Substitutions in a minibinder against a ubiquinone-binding protein

The target is a ubiquinone-binding protein from Candidatus Pelagibacterales.

Target sequence: MSSATIKKIIPCKKEQLIEMVLDIEKYPEFVPWCIEGKVSDRNEIEDLITFNGDLKVGKSILNETFSSHVSYYKEKDTIIVTNLDGPLKHLKNEWKFKEVNNSTQLEFFIDFELKNPILNGIMKKSFELGLNKIAKAFEVRAIKLFK

Starting binder sequence: NEQKRELKRLLKFVRKEAREFLKEIGDKDPDAKEALEEILEFLDEIDEEADEIEDDEDADEKIAELRRKLRLAYIALAMLRKV

Predicted structure:
């Protein structure tokens, strides 16, 4: 069982970053291994927005769909993502946003486990090595969109 | 078995991409090199498992499971490569 955490300060407003993270249908534009993002069953009650997200990951005919449940807690400036279907046995993914002067501190936490235990070591290692590249892609995207 | 031949063709493709990336990084990134070598070993394991599948009633299901493993190995490779 291993987890990864990244903290970054991004020179964008909190609300802008939250909108960008929730807009998974745009992920193929800037997330290098994402082919498609789909949103379904969106619901909003008081301070909570929820939806199901399907991310198709890979390239060409070698791809896999990860289905997740997304919960955005408006008052906590927190996005929580859990697993619904696909190759994962478990997923806990948290995005926390905190205003810092003219910028936002983004905290990203992820812990996942594949159904196939042999692949867990390989996938976690590959993801950890690629995580800073993904974080950079989100930062570059945010600057491009909002600056 | 046609599904086994297709699986072997996809294995060859993924192995080729992993080896090309390994050449590209050389000794510049030892952690990525180690991860690529682990992926290559896993591809060899899939290949060996494929050879052990007999052409019986369960062959299609066993090949489908190996194909799922190959898809995930390719995603791991893609995460390393950033492109």
């Amino acid at each position: 069982m291993s987890s990864a955490t990244i903290k970054k300060i991004i020179p964008c407003k909190k609300e802008q970053l939250i909108e960008m993270v929730l807009d998974i249908e745009k992920y193929p534009e800037f997330v290098p291994w994402c082919i498609e993002g789909k949103v379904s069953d969106r619901n909003e009650i008081e301070d909570l927005i929820t939806f199901n997200g399907d991310l198709k990951v890979g390239k060409s005919i070698l791809n896999e769909t990860f289905s997740s449940h997304v919960s955005y807690y408006k008052e906590k400036d927190t996005i929580i993502v859990t697993n619904l279907d696909g190759p994962l046995k478990h997923l806990k993914n948290e995005w926390k946003f905190k205003e810092v002067n003219n910028s936002t501190q983004l905290e990203f936490f992820i812990d996942f486990e594949l159904k196939n235990p042999i692949l867990n070591g390989i996938m976690k290692k590959s993801f950890e090595l690629g995580l800073n590249k993904i974080a950079k892609a989100f930062e570059v995207r945010a600057i491009k969109l909002f600056k | 078995n046609e599904q086994k031949r297709e699986l072997k063709r996809l294995l060859k493709f993924v192995r080729k991409e992993a080896r090309e990336f390994l050449k590209e990084i050389g000794d510049k990134d030892p952690d990525a090199k180690e991860a690529l070598e682990e992926i290559l070993e896993f591809l060899d394991e899939i290949d060996e498992e494929a050879d052990e599948i007999e052409d019986d009633e369960d062959a299609d299901e066993k090949i489908a499971e190996l194909r799922r493993k190959l898809r995930l190995a390719y995603i791991a490779l893609a995460m390393l490569r950033k492109v």

All structures, and all gains, losses and neutral effects described here, are computed rather than measured.

The first candidate carries E45→K in the binder's second helix, where the glutamate has no stable contact with the target. After this substitution, the binder is predicted to bind as before. The lysine finds no lasting partner either, which probably explains why reversing the charge matters so little. The starting sequence remains the working design.

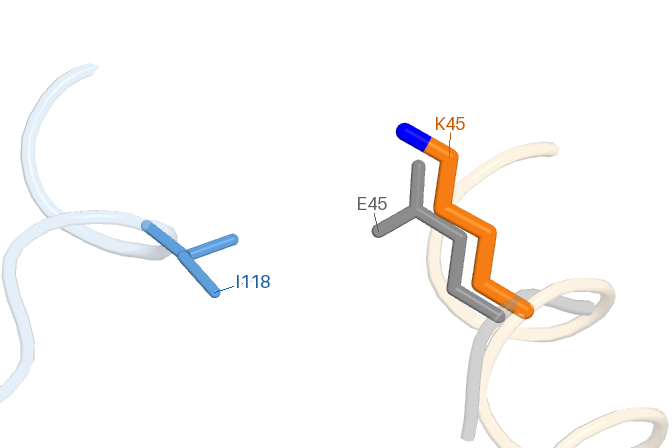
Binder substitution E45→K near target I118, with the old side chain in gray, the new one in orange and target residues in blue. Only one of the repeated predictions is pictured each time, with dashes for its possible hydrogen bonds; the text follows the consensus of the predictions, so the two can differ.

The next candidate replaces the same unengaged glutamate with a hydrophobic residue, E45→L. The predicted verdict is neutral. Leucine also makes no stable contact, so a nonpolar side chain here seems to bury little against the target. E45 is retained.

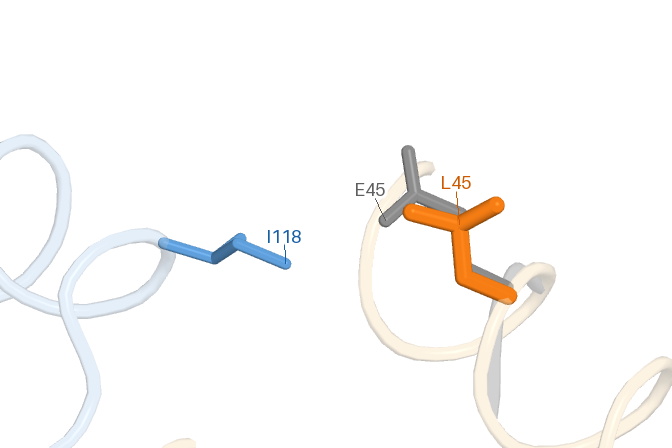
Binder substitution E45→L near target I118.

L10→S in the first helix is paired with I75→L in the third. Binder L10 rests on target I61 and L62, and binder I75 on target V57, E64 and M123. The computed effect is unfavorable for binding. S10 only grazes its two partners, while L75 keeps V57 and M123 and exchanges E64 for F66. Lost hydrophobic cover at position 10 or the altered shape at 75 could be responsible, and neither is kept.

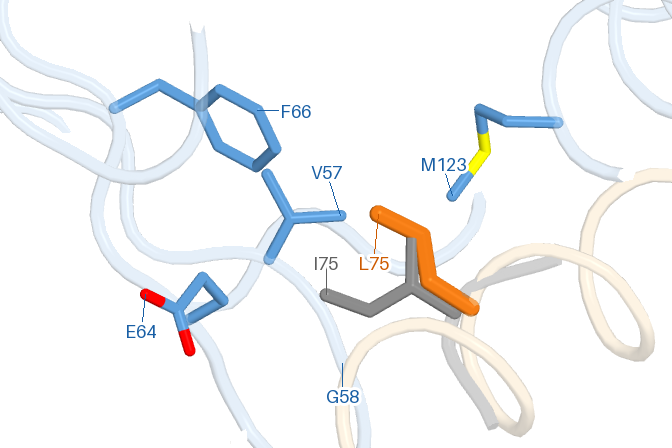
Binder substitution I75→L among target V57, G58, E64, F66 and M123.

M79→S and L80→H alter neighbors in the third helix. Binder M79 lies against target W33, M123, S126 and F127, while L80 touches target S126 and L129 and makes a backbone hydrogen bond to K133. As a result of the pair, predicted affinity decreases. S79 hydrogen-bonds to S126 and, through the backbone, to K133, and H80 touches only S126. Binder L72 and I75 also lose target M123. The polar contacts apparently do not repay the lost hydrophobic packing, and the working design is unchanged.

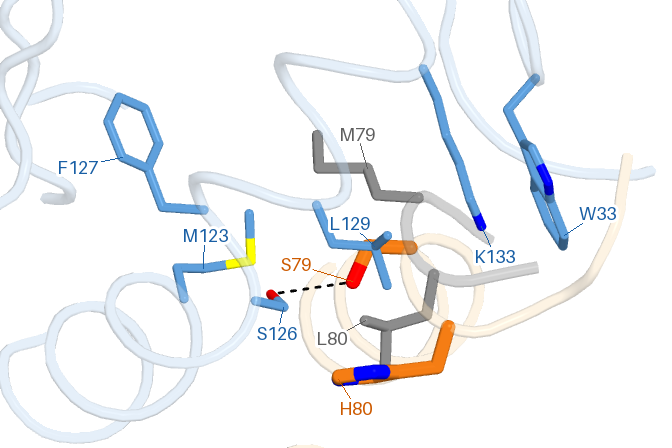
Binder substitutions M79→S and L80→H with target W33, M123, S126, F127, L129 and K133.

Y74→V and A76→S also fall in the third helix, where the tyrosine lies across target K59 and L62 and the alanine meets target M123. With both in place, the binder is expected to bind much more loosely. V74 reaches only L62, S76 merely brushes I122, M123 and S126, and binder R71 loses its contact with L62 and its hydrogen bond to N63. Removing a broad ring and placing a hydroxyl beside nonpolar residues are both plausible costs. The pair is discarded.

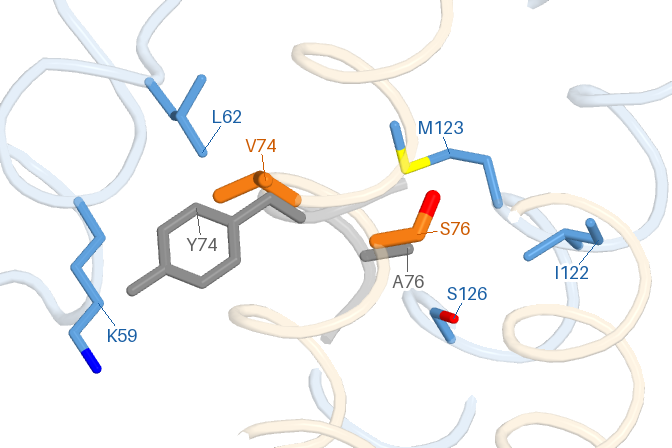
Binder substitutions Y74→V and A76→S with target K59, L62, I122, M123 and S126.

K69→Y changes a third-helix lysine that only skims target N116 and L119. The predicted verdict is a gain. The tyrosine packs against both residues and hydrogen-bonds to N116, although binder L70 loses touch with target L62. A rigid ring probably covers this partly nonpolar surface better than a flexible, charged chain. This candidate becomes the working design.

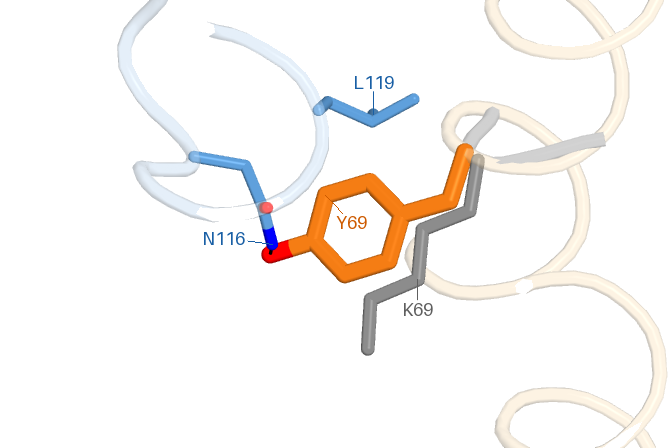
Binder substitution K69→Y beside target N116 and L119.

The next candidate combines R71→V and A78→L in the third helix. Binder R71 touches target L62, hydrogen-bonds to the N63 backbone and forms a salt bridge with E64, while A78 makes a backbone hydrogen bond to target W33. The modelled effect is favorable for binding. V71 sits against L62, N63 and E64, L78 packs against W33 and G58, and binder R67 gains a hydrogen bond to the target I61 backbone. Added nonpolar packing may outweigh the lost polar bonds, though the credit cannot be divided between the substitutions. Both enter the working design.

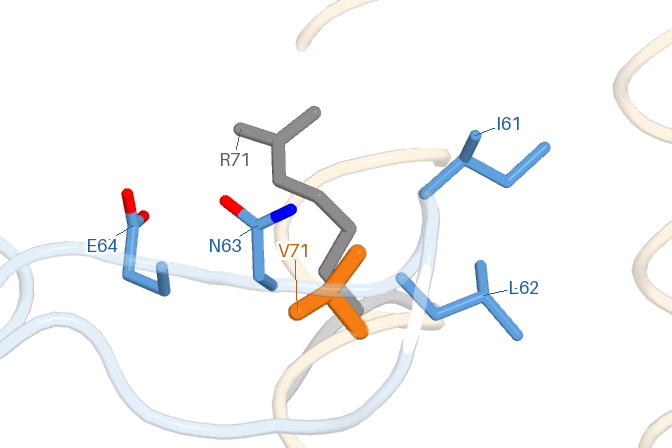
Binder substitution R71→V beside target I61, L62, N63 and E64.

A35→V changes a second-helix alanine that touches target K125, and the accompanying I53→M changes a loop residue with no stable target contact. As a result, predicted affinity increases. V35 still rests on K125, and M53 remains unengaged. Binder A76 gains a backbone hydrogen bond to target S126, while the salt bridge from binder E34 to K125 and the contact of binder L72 with target M123 disappear. Valine may fit the lysine's aliphatic stem more fully, but the contacts give no clear explanation. Both substitutions are carried forward.

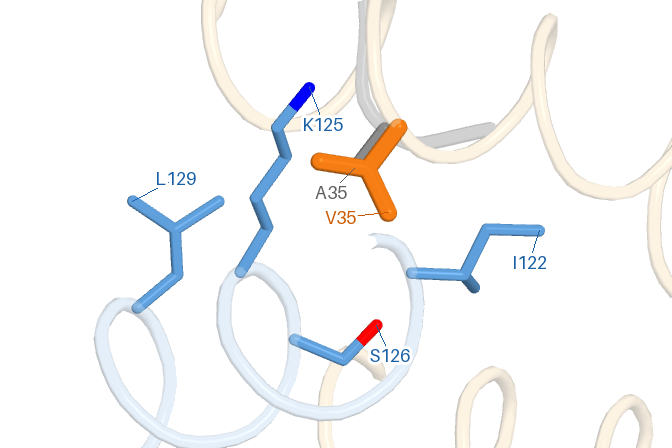
Binder substitution A35→V near target I122, K125, S126 and L129.

F42→L in the second helix is tested with M79→T in the third. Binder F42 spans target I118, L119 and I122, and M79 contacts target W33, M123 and F127. After these substitutions, the binder is predicted to bind far more loosely. L42 no longer reaches I118, and T79 touches only S126. As with serine, a short polar residue at 79 leaves the aromatic partners uncovered, a likely cost alongside the loss of the ring at 42. Small contact gains elsewhere do not compensate, and neither substitution is kept.

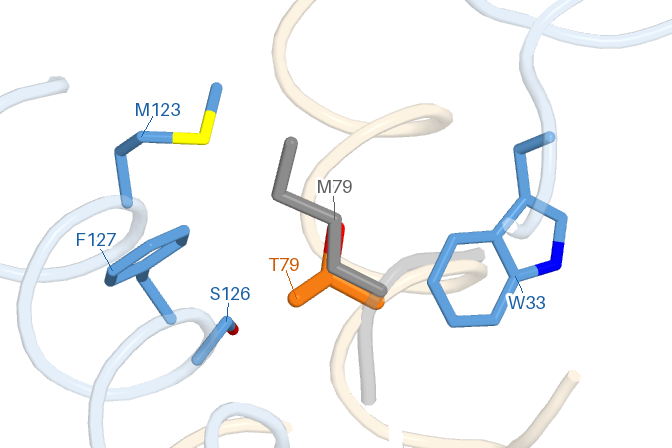
Binder substitution M79→T with target W33, M123, S126 and F127.

F13→Y alters a first-helix residue resting on target L62, and E61→R alters a third-helix residue of the binder with no lasting target contact. The computed verdict is neutral. Y13 keeps the L62 contact, and R61 finds no partner. The ring presumably does the same work with or without a hydroxyl. The working design stays as it is.

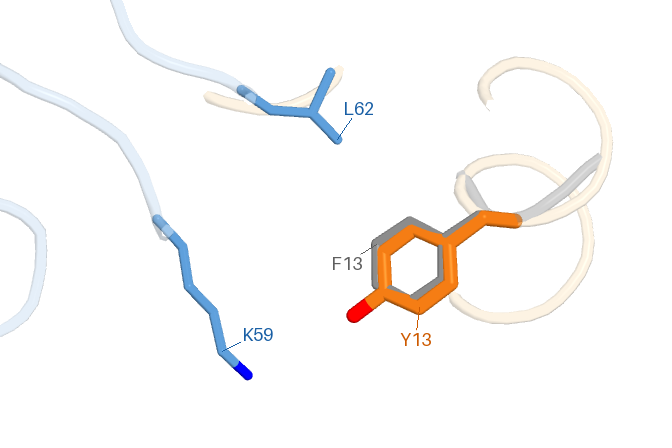
Binder substitution F13→Y near target K59 and L62.

L10→F enlarges a first-helix residue that, in the working design, touches target L62. The predicted effect on binding is neutral. The phenylalanine contacts both I61 and L62, and binder L72 regains target M123. Leucine may already supply most of the useful hydrophobic cover here, and it is retained.

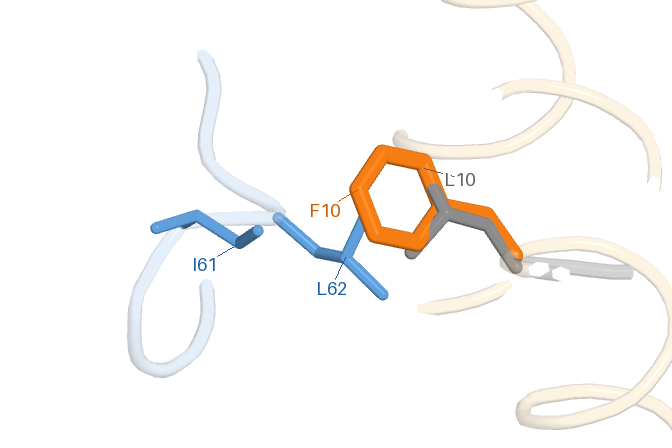
Binder substitution L10→F beside target I61 and L62.

R67→I replaces the third-helix arginine that hydrogen-bonds to the backbone of target I61. Following this substitution, modelled affinity holds. The isoleucine has no stable target contact, and binder L78 gains a backbone hydrogen bond to target W33. The arginine's bond seems to contribute little, perhaps because water can satisfy the same backbone group. The substitution is not adopted.

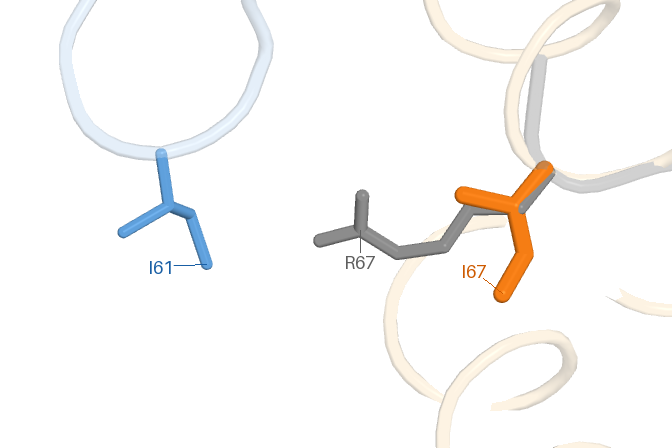
Binder substitution R67→I near target I61.

E17→K reverses the charge of a first-helix residue with no persistent target contact. After the substitution, the binder is expected to bind as before. K17 is likewise unengaged, and binder V83 loses its contact with target K133 at no evident cost. Position 17 is probably too far from the target for its charge to count, and the glutamate stays.

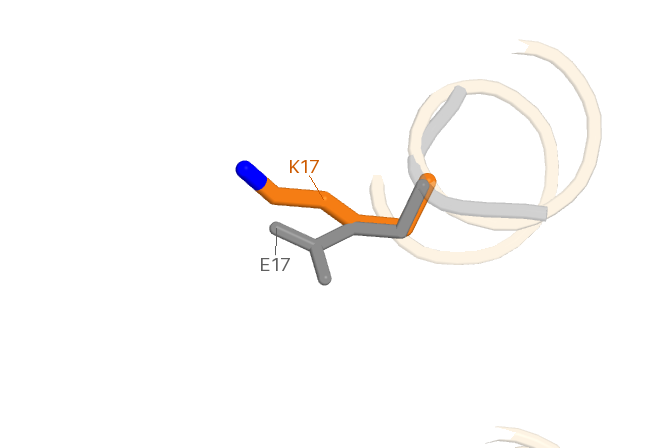
Binder substitution E17→K, with no target residue close enough to be drawn.

K4→I in the first helix and K28→E in a loop replace two lysines, neither in stable contact with the target. The predicted verdict is neutral. The new residues make no such contact either, consistent with positions outside the interface. Elsewhere, binder E38 gains packing against target K125 and binder M79 loses target F127. Neither substitution is carried forward.

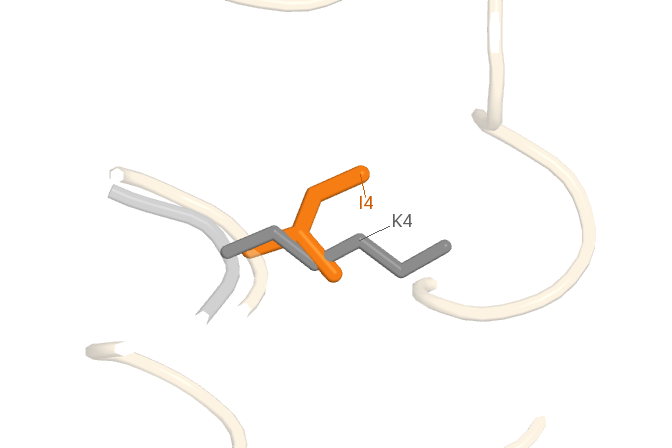
Binder substitution K4→I, with no target residue near enough to be shown.

L80→N changes the third-helix leucine that lies against target S126 and L129. The computed effect is unfavorable for binding. The asparagine touches and hydrogen-bonds to S126 but loses L129. Binder E34 recovers its salt bridge with target K125, and binder V83 loses target K133. Histidine at 80 also gave up L129, which suggests that this nonpolar contact is worth more than a bond to the serine. L80 is retained.

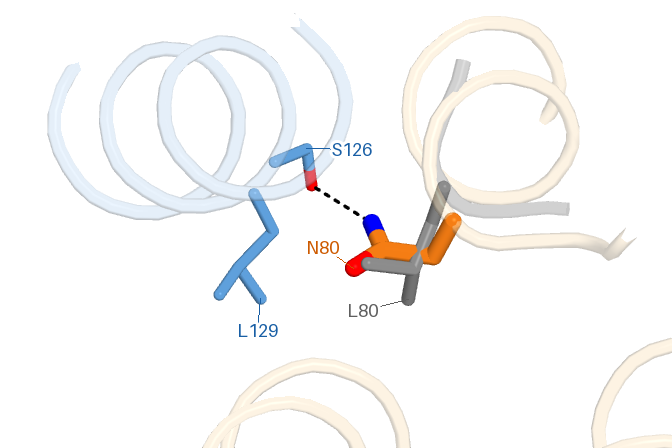
Binder substitution L80→N beside target S126 and L129.

E6→Y changes a first-helix glutamate that only grazes target I61. With this substitution, predicted affinity holds. The tyrosine makes equally slight contact with I61, so its ring appears to add little buried surface. The working design keeps E6.

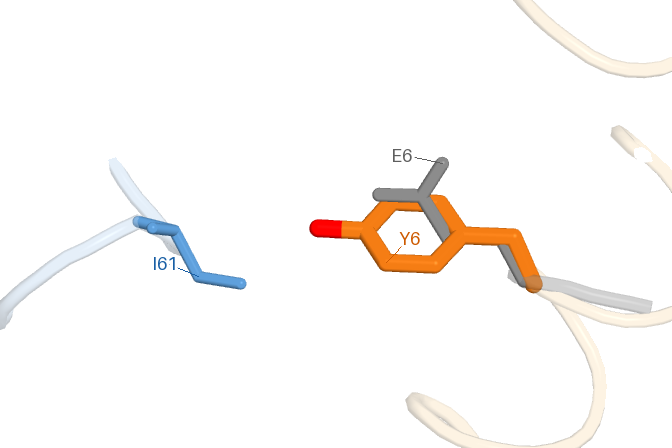
Binder substitution E6→Y near target I61.

R67→E reverses the charge of the binder residue hydrogen-bonded to the target I61 backbone. After this substitution, the binder is predicted to bind as before. The glutamate makes no stable contact. Together with the isoleucine result, this suggests that neither the bond nor the positive charge is needed. R67 nevertheless remains in place.

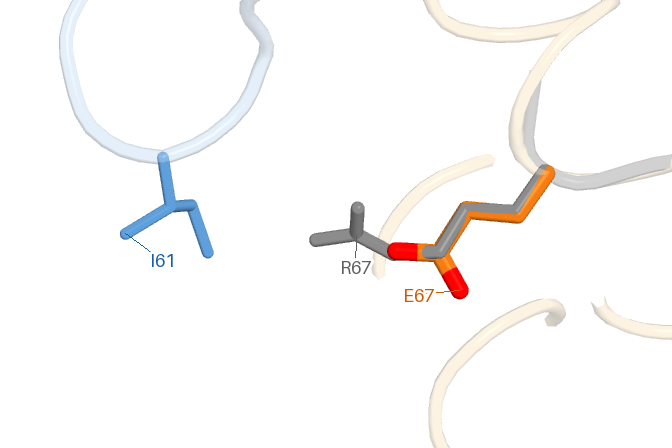
Binder substitution R67→E near target I61.

E45→R in the second helix is combined with K82→E in the C-terminal loop. In the working design, E45 lightly touches target I118 and K82 lightly touches target K133. The modelled verdict is neutral. R45 packs against I118, E82 forms a salt bridge with target K59, and binder L78 also reaches K59. These contacts may be too exposed to solvent to add much, and position 45 has now tolerated three different replacements. The pair is not adopted.

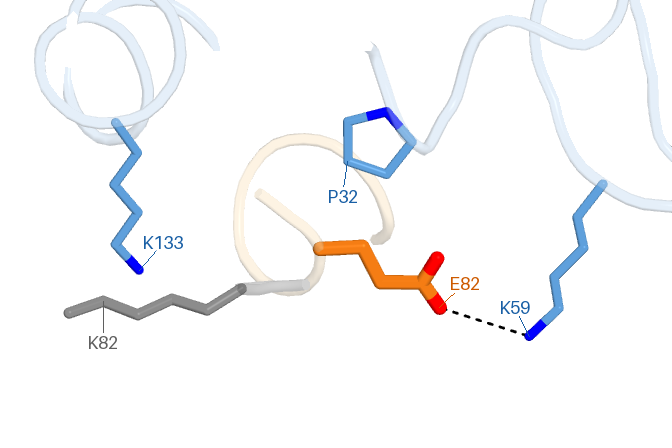
Binder substitution K82→E with target P32, K59 and K133.

F42→L is paired with I75→A. Binder F42 covers target I118, L119 and I122, and binder I75 sits against target V57 and M123. The predicted effect is strongly unfavorable for binding. L42 again loses I118, and A75 scarcely reaches either partner, so two hydrophobic patches are probably left underfilled despite minor contact gains elsewhere. Both candidates containing F42→L fare much worse, but each also shrinks another interface residue, so its own cost is unresolved. Neither substitution is kept.

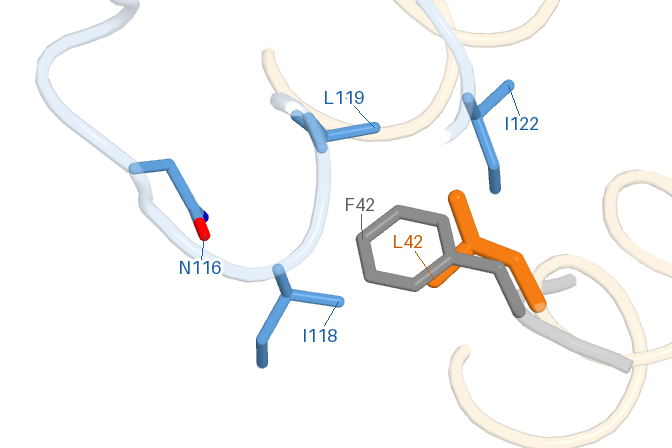
Binder substitution F42→L with target N116, I118, L119 and I122.

The best design overall carries A35→V, I53→M, K69→Y, R71→V and A78→L. It is predicted to bind far better than the starting design, and its interface is modelled with confidence.

Final binder sequence: NEQKRELKRLLKFVRKEAREFLKEIGDKDPDAKEVLEEILEFLDEIDEEADEMEDDEDADEKIAELRRYLVLAYIALLMLRKV

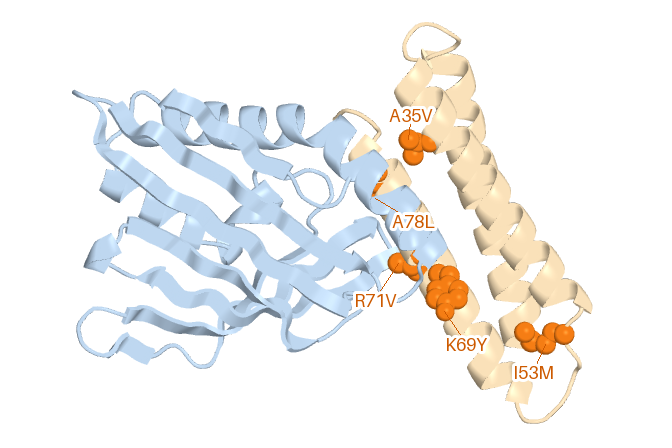
The whole final complex, with the target in pale blue, the binder in pale orange and the side chains that differ from the start as orange spheres.

The predictions favor a largely hydrophobic interface carried by the binder's third helix and supported by its second. The clearest evidence comes from single substitutions, which favor tyrosine over lysine at binder position 69, against target N116 and L119, and leucine over asparagine at 80, against target S126 and L129. Paired substitutions support a long nonpolar residue, M79, against target W33, M123 and F127, and a branched one, I75, against target V57 and M123. They likewise support aromatic F42 over target I118, L119 and I122, aromatic Y74 over target K59 and L62, and small, nonpolar A76 beside target M123.

The predictions also favor V71 near target L62 and N63 together with L78 against target W33 and G58, and V35 against target K125 together with M53, although neither pair is separated. In the first helix, leucine or phenylalanine at 10 and an aromatic ring at 13 suit target L62.

The changes to avoid, on these predictions, are shrinking the hydrophobic contact residues or exchanging them for polar ones, even when a new hydrogen bond forms. The replacements tried at binder positions 4, 6, 17, 28, 45, 61, 67 and 82 make little computed difference. The models mainly reward side chains that fit closely against the target's nonpolar surface, rather than added charges or salt bridges around it.